Student: A tyrosine stands out on one helix of my target, a DUF302 domain-containing protein from Acidobacteriota. How does this 88-residue minibinder meet it?

Target: MSDYGRRLVVNLSFDRALEETIHALRDEGFDIASRIDVRDYCKVVLGHDFRRYVLIEALPARLTLRALLQDLDVGTILPATAAVYELADGETAVVVAEPFAPVLEEQTWRESAPELAALADEESDALARALARLQRLAPRQESAAPVG

Starting binder: EEPLTRDQAFRAFLFYNDFQQGVEAEARGRFRAGLTAQEYADEAAAELRREIQKRLAFLSESQREQVRRVVEGLLRERIQDLFDYRGE

Predicted complex (target, then binder):
Amino acid sequence: MSDYGRRLVVNLSFDRALEETIHALRDEGFDIASRIDVRDYCKVVLGHDFRRYVLIEALPARLTLRALLQDLDVGTILPATAAVYELADGETAVVVAEPFAPVLEEQTWRESAPELAALADEESDALARALARLQRLAPRQESAAPVG
Amino acid sequence: EEPLTRDQAFRAFLFYNDFQQGVEAEARGRFRAGLTAQEYADEAAAELRREIQKRLAFLSESQREQVRRVVEGLLRERIQDLFDYRGE
């Protein structure tokens, strides 16, 4: 639903949506490597108000070493990046970038790097399951990932 | 009053970004123990002030006070939101 990844809107307060996003990622085997509160960044560093907005970088724990042993350069596209931001009181958006997006659908790459392609599919499936957990909380018909 | 440089402001942000995650992690326990948002916010603000003196010692006292005013405001808002969520 977004040019930059899969987007869900959930009928949850910002803080609940943030907690549920982190929980869903952890339950599907991701480690939360960093969280950056963009509203706090804007206020403290830039002196400007901004909506509640958190960036998350997550590593697929079981897959990280295996992928990097195949090609060290994939580190730029291996982590899962999520943005959680408030749309309105009690309405929160979650946007998740697709790991390996630059190459994921390229048959030439899949043929040349079959072990990496398998790992990328495994990570994509884990991410889809995490989003499905969040979608069960969504009141709207905007779905980014099917279950299963 | 001496303003922070951009690098100083970013280091203050990194400190606060980590600090507030610890406050968030303990919020459920404090809520279940029966603290109000105000009581927890006062507790967390006292710790924030101590950590500012310790971790931001590279700033002048005037600069630390500038940081404290901004981040304590953010912290109190955050705690209120966390407690409102838990009360749902």

Tutor: The binder's Phe10 and Phe13, on helix 1, lie against that tyrosine, the target's Tyr41, while helix 3 supplies several salt bridges. All structures and binding changes here are computed, with a predicted interface score standing in for lab measurement. Each trial mutates the parent, the best binder so far, and the residues a mutated position touches are the target's.

Student: The first trial pairs Leu14Lys with Gln20Ser on helix 1. Leu14 has no lasting contact, and Gln20 grazes Arg35 and Asp40.

Tutor: It ranks about level, so the parent stays. Lys14 makes no lasting contact either, and Ser20 only grazes Asp40, suggesting little was at stake.

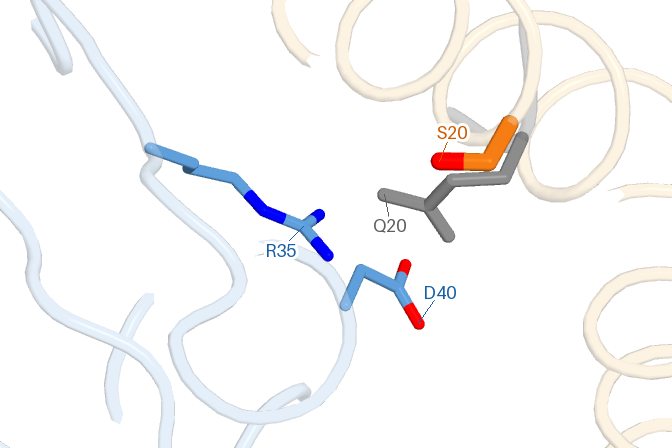
Gln20Ser near the target's Arg35 and Asp40, with the old side chain gray, the new one orange and target residues blue. Dashes in these pictures mark polar contacts in a single prediction; the text goes by what most predictions agree on, which may be fewer bonds.

Student: What about Ala12Gln and Arg86Ala? Ala12 brushes Val44, and Arg86, on helix 3, forms a salt bridge with Glu19.

Tutor: They are expected to hurt. Gln12 still just brushes Val44, while Ala86 cannot bridge, a plausible cost. The binder's Phe13 also loses Val44.

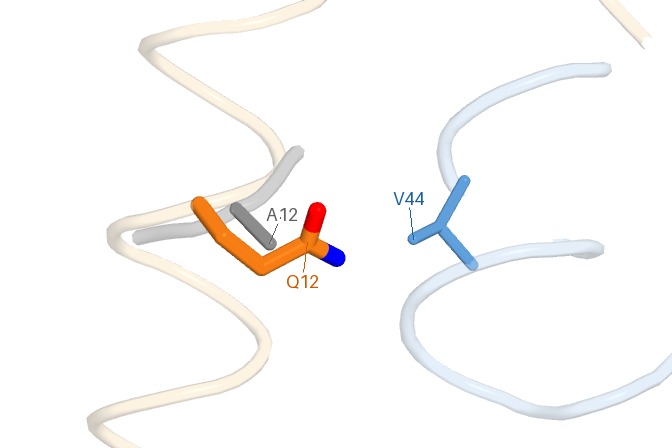
Ala12Gln beside the target's Val44.

Student: And Gln21Ile with Leu74Ile? Gln21 rests against Arg35, and Leu74, on helix 3, against Asp40 and Lys43.

Tutor: The score is essentially unchanged. Ile21 keeps Arg35, and Ile74 keeps Lys43 but loses Asp40, so these similarly sized replacements seem tolerated. Neither is carried forward.

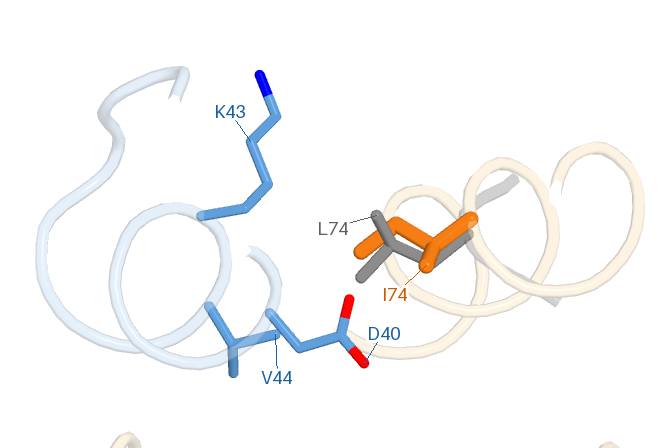
Leu74Ile near the target's Asp40, Lys43 and Val44.

Student: Suppose Leu74Phe comes with Glu77Asp, where Glu77 bridges to Arg39.

Tutor: That ranks lower. Phe74 retains leucine's partners, but Asp77 loses the bridge, perhaps because it is one carbon shorter.

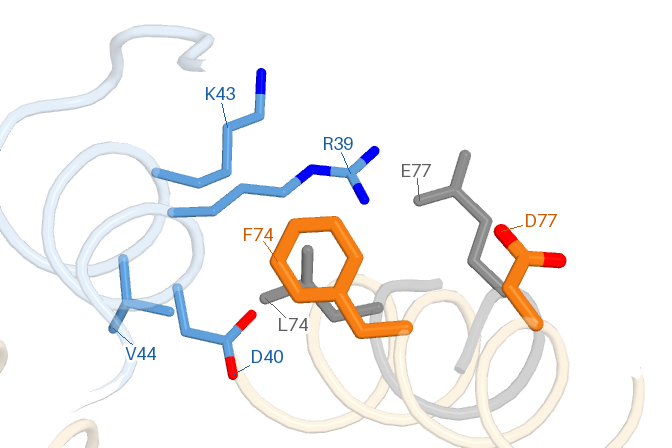
Leu74Phe and Glu77Asp with the target's Arg39, Asp40, Lys43 and Val44.

Student: How about Asn17Phe and Leu74Gln? Asn17 hydrogen-bonds to the backbone of Arg35 and Asp37.

Tutor: They are predicted to destabilize the complex greatly, and the binder can no longer be placed reliably. Phenylalanine's ring cannot make those hydrogen bonds, and glutamine makes position 74 polar; either could be responsible.

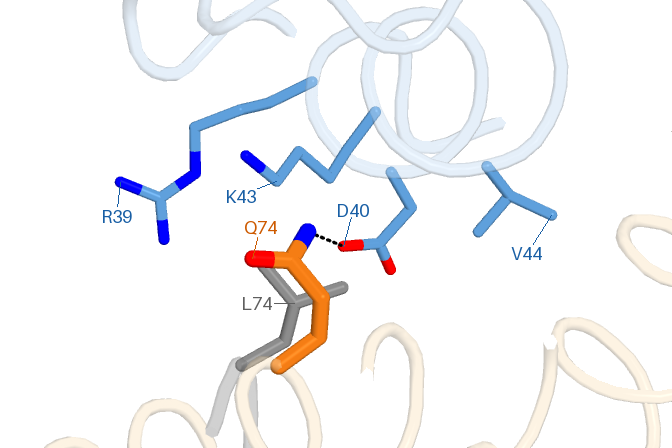
Leu74Gln near the target's Arg39, Asp40, Lys43 and Val44.

Student: Take Tyr16Phe and Gly73Glu. Tyr16 lies against Asp40, and Gly73 has no lasting partner.

Tutor: This pair is superior by the score and becomes the parent. Phe16 still meets Asp40, and Glu73 has no lasting contact, so the contacts don't explain the gain. Replacing glycine may steady helix 3, but neither mutation is tested alone.

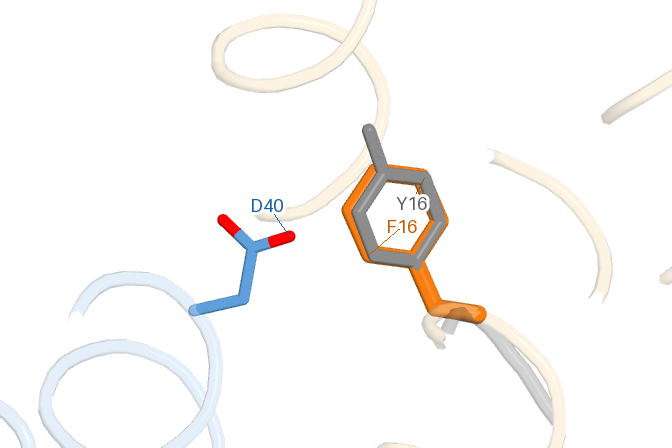
Tyr16Phe beside the target's Asp40.

Student: What do Ala9Tyr and Phe10Tyr do? Ala9 skims Val44 and Val45, and Phe10 meets Tyr41.

Tutor: The design ranks lower. Tyr9 presses against Val44 and Tyr10 keeps Tyr41, so the cause is unclear; added bulk or hydroxyls may suit this hydrophobic patch poorly.

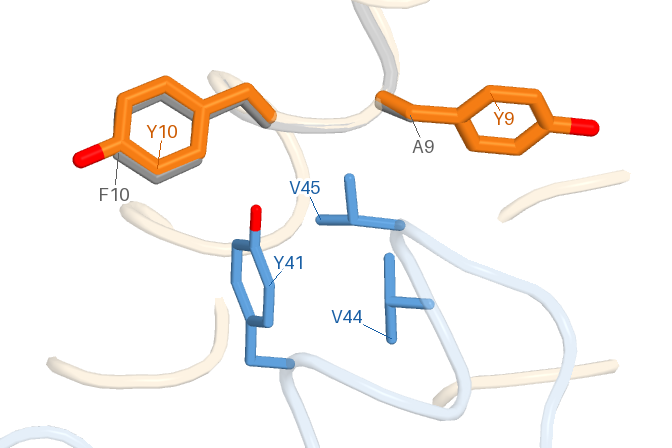
Phe10Tyr and Ala9Tyr with the target's Tyr41, Val44 and Val45.

Student: Consider Glu24Gln with Leu74Phe. Glu24, on helix 1, bridges to Arg35 but also sits near the negative Asp15.

Tutor: The result is inferior by the score. Gln24 offers Arg35 only a hydrogen bond, and Phe74 adds contact with Arg39. Losing the charge pair may matter, though the ring could contribute.

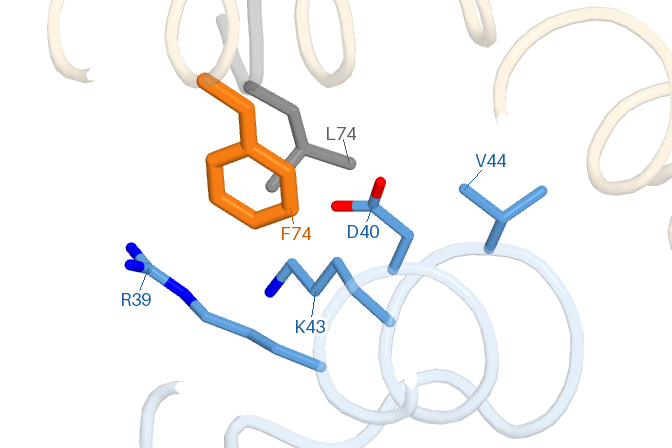
Leu74Phe near the target's Arg39, Asp40, Lys43 and Val44.

Student: And Glu24Phe with Glu88Lys? Glu88, at the binder's tail, bridges to Arg16.

Tutor: Together they are expected to hurt badly. Phe24 lies against Glu19 and Arg35, and Lys88 has no lasting partner. Two salt bridges vanish, and nonpolar contact is probably a poor substitute among these charges.

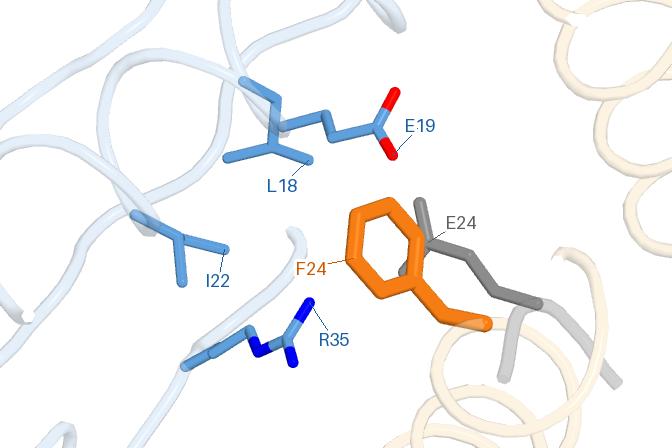
Glu24Phe with the target's Leu18, Glu19, Ile22 and Arg35.

Student: What of Phe13Lys and Phe16His? Phe13 nestles among Ile36, Asp40, Tyr41, Val44 and Val45, while Phe16 meets Asp40.

Tutor: They rank far lower, with no dependable binding arrangement. Putting a charge into that largely hydrophobic pocket is the likeliest problem, although His16 may share the blame.

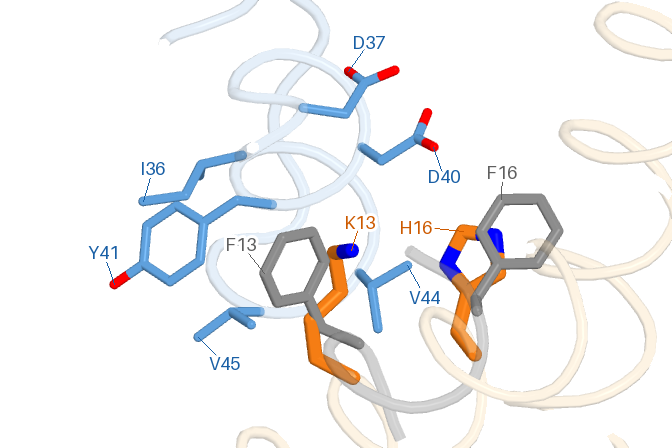
Phe13Lys and Phe16His with the target's Ile36, Asp37, Asp40, Tyr41, Val44 and Val45.

Student: How do Glu77Tyr and Tyr85Asp fare? In this parent Glu77 bridges to both Arg39 and Arg52. Tyr85, on helix 3, covers Asp15, Arg16 and Glu19 and hydrogen-bonds to Glu19.

Tutor: They are predicted to destabilize the complex. Tyr77 merely leans on Arg39, and Asp85 hydrogen-bonds to Ser13 instead. That bond probably cannot repay the lost bridges and ring contacts.

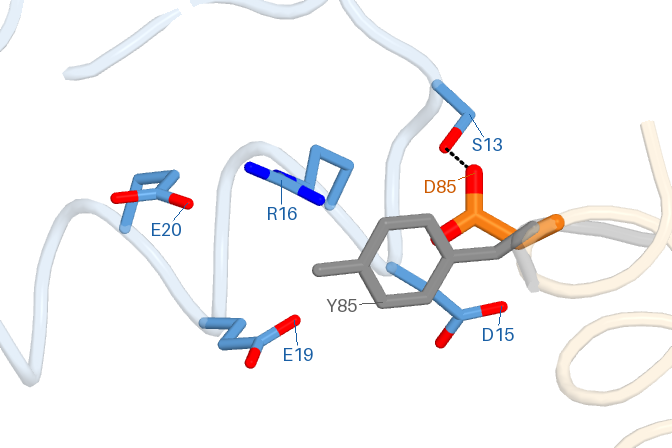
Tyr85Asp near the target's Ser13, Asp15, Arg16, Glu19 and Glu20.

Student: What if Phe10Ser replaces the ring against Tyr41, alongside Glu77Asp?

Tutor: This ranks lower. Ser10 leaves Tyr41 and only grazes Val45, while Asp77 reaches Arg39 but not Arg52. Both side chains may simply be too short.

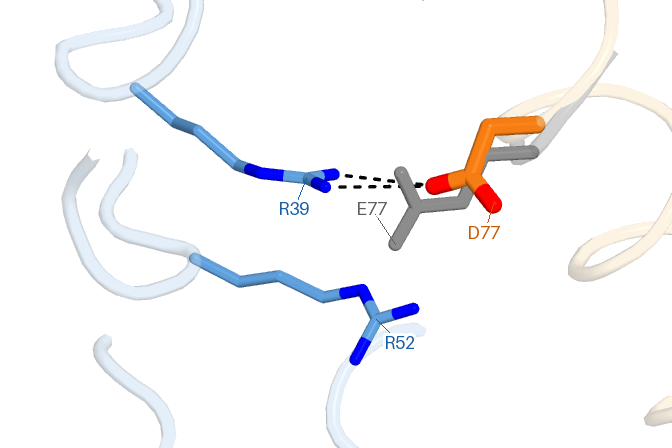
Glu77Asp with the target's Arg39 and Arg52.

Student: Then Ala9Val, beside the two valines, with Glu77Trp, at the two arginines?

Tutor: That is far inferior by the score. Val9 sits more firmly against Val44 and Val45, and Trp77 touches both arginines without balancing their charge. The lost bridges are a likely cause, though crowding at position 9 is possible.

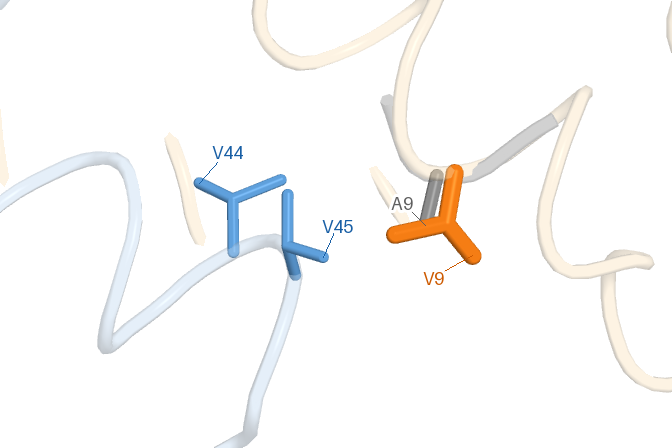
Ala9Val beside the target's Val44 and Val45.

Student: What about Arg6Met with Leu74Phe? Arg6, early in helix 1, just brushes Val45.

Tutor: They are expected to hurt. Met6 settles against Val45 and Phe74 adds Arg39, but the binder's Arg28 loses a bridge to Glu19. The extra bulk may shift the binder.

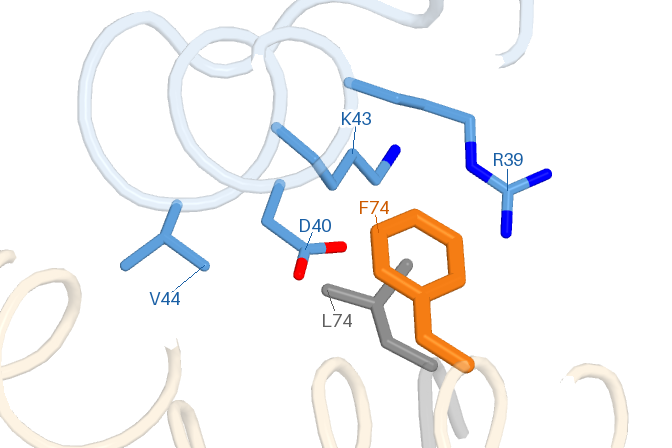
Leu74Phe near the target's Arg39, Asp40, Lys43 and Val44.

Student: And Arg6Phe with Phe16Ile, changing the residues next to Val45 and Asp40?

Tutor: The predicted destabilization is large. Phe6 meets Val45, Ile16 trades Asp40 for Val44, and the binder's Leu74 loses both partners. The ring at 16 may help seat the neighboring helix.

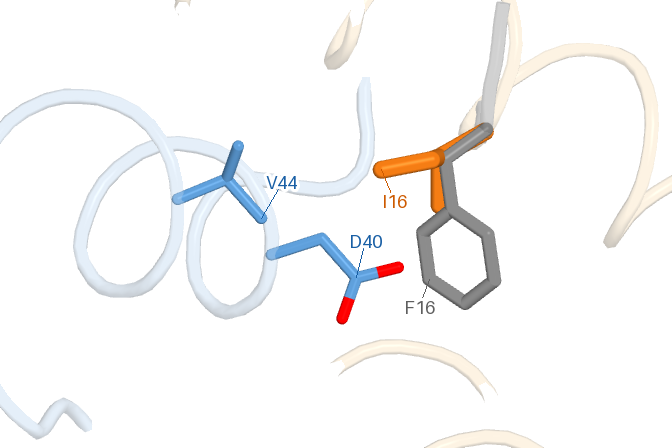
Phe16Ile with the target's Asp40 and Val44.

Student: Suppose Leu74Phe accompanies Tyr85Leu, replacing the ring that hydrogen-bonds to Glu19.

Tutor: It ranks lower. Phe74 again adds Arg39, while Leu85 keeps only Arg16, so tyrosine's breadth and hydroxyl are probably missed. Every design with Phe74 has dropped, but always with a second mutation.

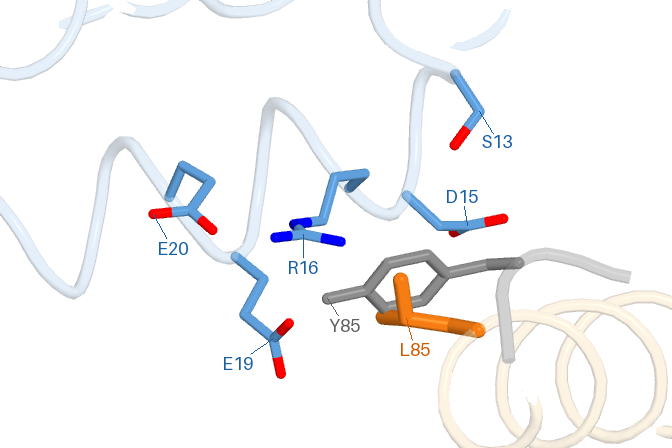
Tyr85Leu near the target's Ser13, Asp15, Arg16, Glu19 and Glu20.

Student: How about Gln20Glu and Arg32Glu on helix 1? Gln20 now hydrogen-bonds to Asp40, and Arg32 has no lasting contact.

Tutor: They are predicted to stabilize the complex, and both are kept. The binder's Glu20 sits near Asp37 and Asp40, which should repel it, and Glu32 has no lasting partner. Elsewhere, the binder's Arg78 now rests against Asp15, and its Glu24 no longer lies close to that acid. Those shifts may help, but the direct contacts don't explain the gain.

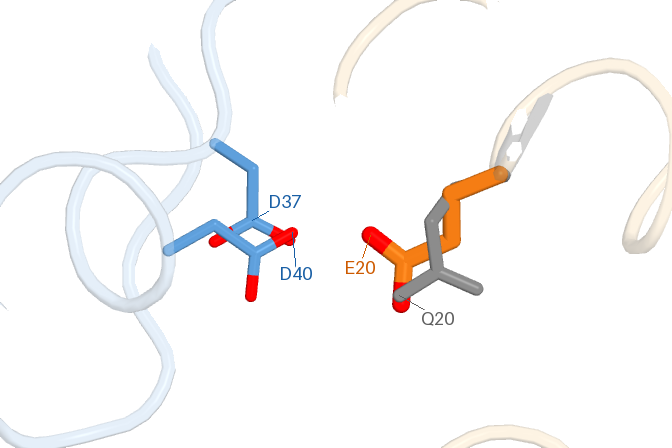
Gln20Glu near the target's Asp37 and Asp40.

Student: Which design comes out best overall?

Tutor: That one, carrying Tyr16Phe, Gln20Glu, Arg32Glu and Gly73Glu. It ranks far higher than the start, with a confidently predicted interface.

Final binder: EEPLTRDQAFRAFLFFNDFEQGVEAEARGRFEAGLTAQEYADEAAAELRREIQKRLAFLSESQREQVRRVVEELLRERIQDLFDYRGE

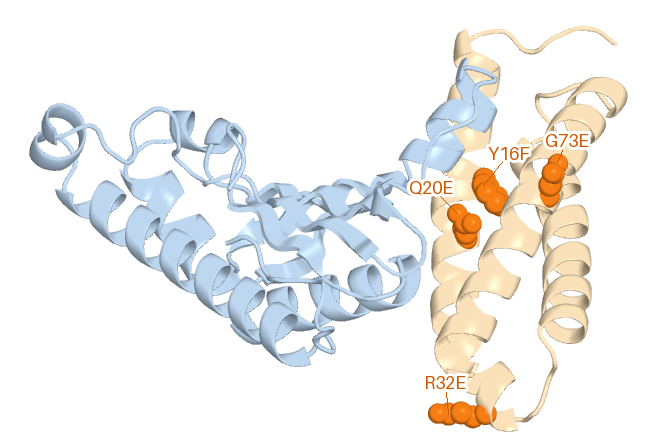
The final complex, with the target pale blue, the binder pale orange and side chains that differ from the start as orange spheres.

Student: So what does this target want from a binder?

Tutor: The mutations came in pairs, so individual roles are inferred. On helix 1, the predictions favor phenylalanines at binder positions 10 and 13 for the hydrophobic patch around the target's Tyr41, an aromatic ring at 16 against Asp40, and asparagine at 17 for the backbone of Arg35 and Asp37. On helix 3, they favor leucine or isoleucine at 74 against Lys43, and tyrosine at 85 for Asp15, Arg16 and Glu19.

They also favor matched charges: glutamates at binder positions 24, 77 and 88 for the target's arginines, and arginine at 86 for its Glu19. They disfavor shortening or neutralizing those side chains, putting a charge at 13, and adding bulk at 9 or 74, where extra contact never came with a better predicted complex.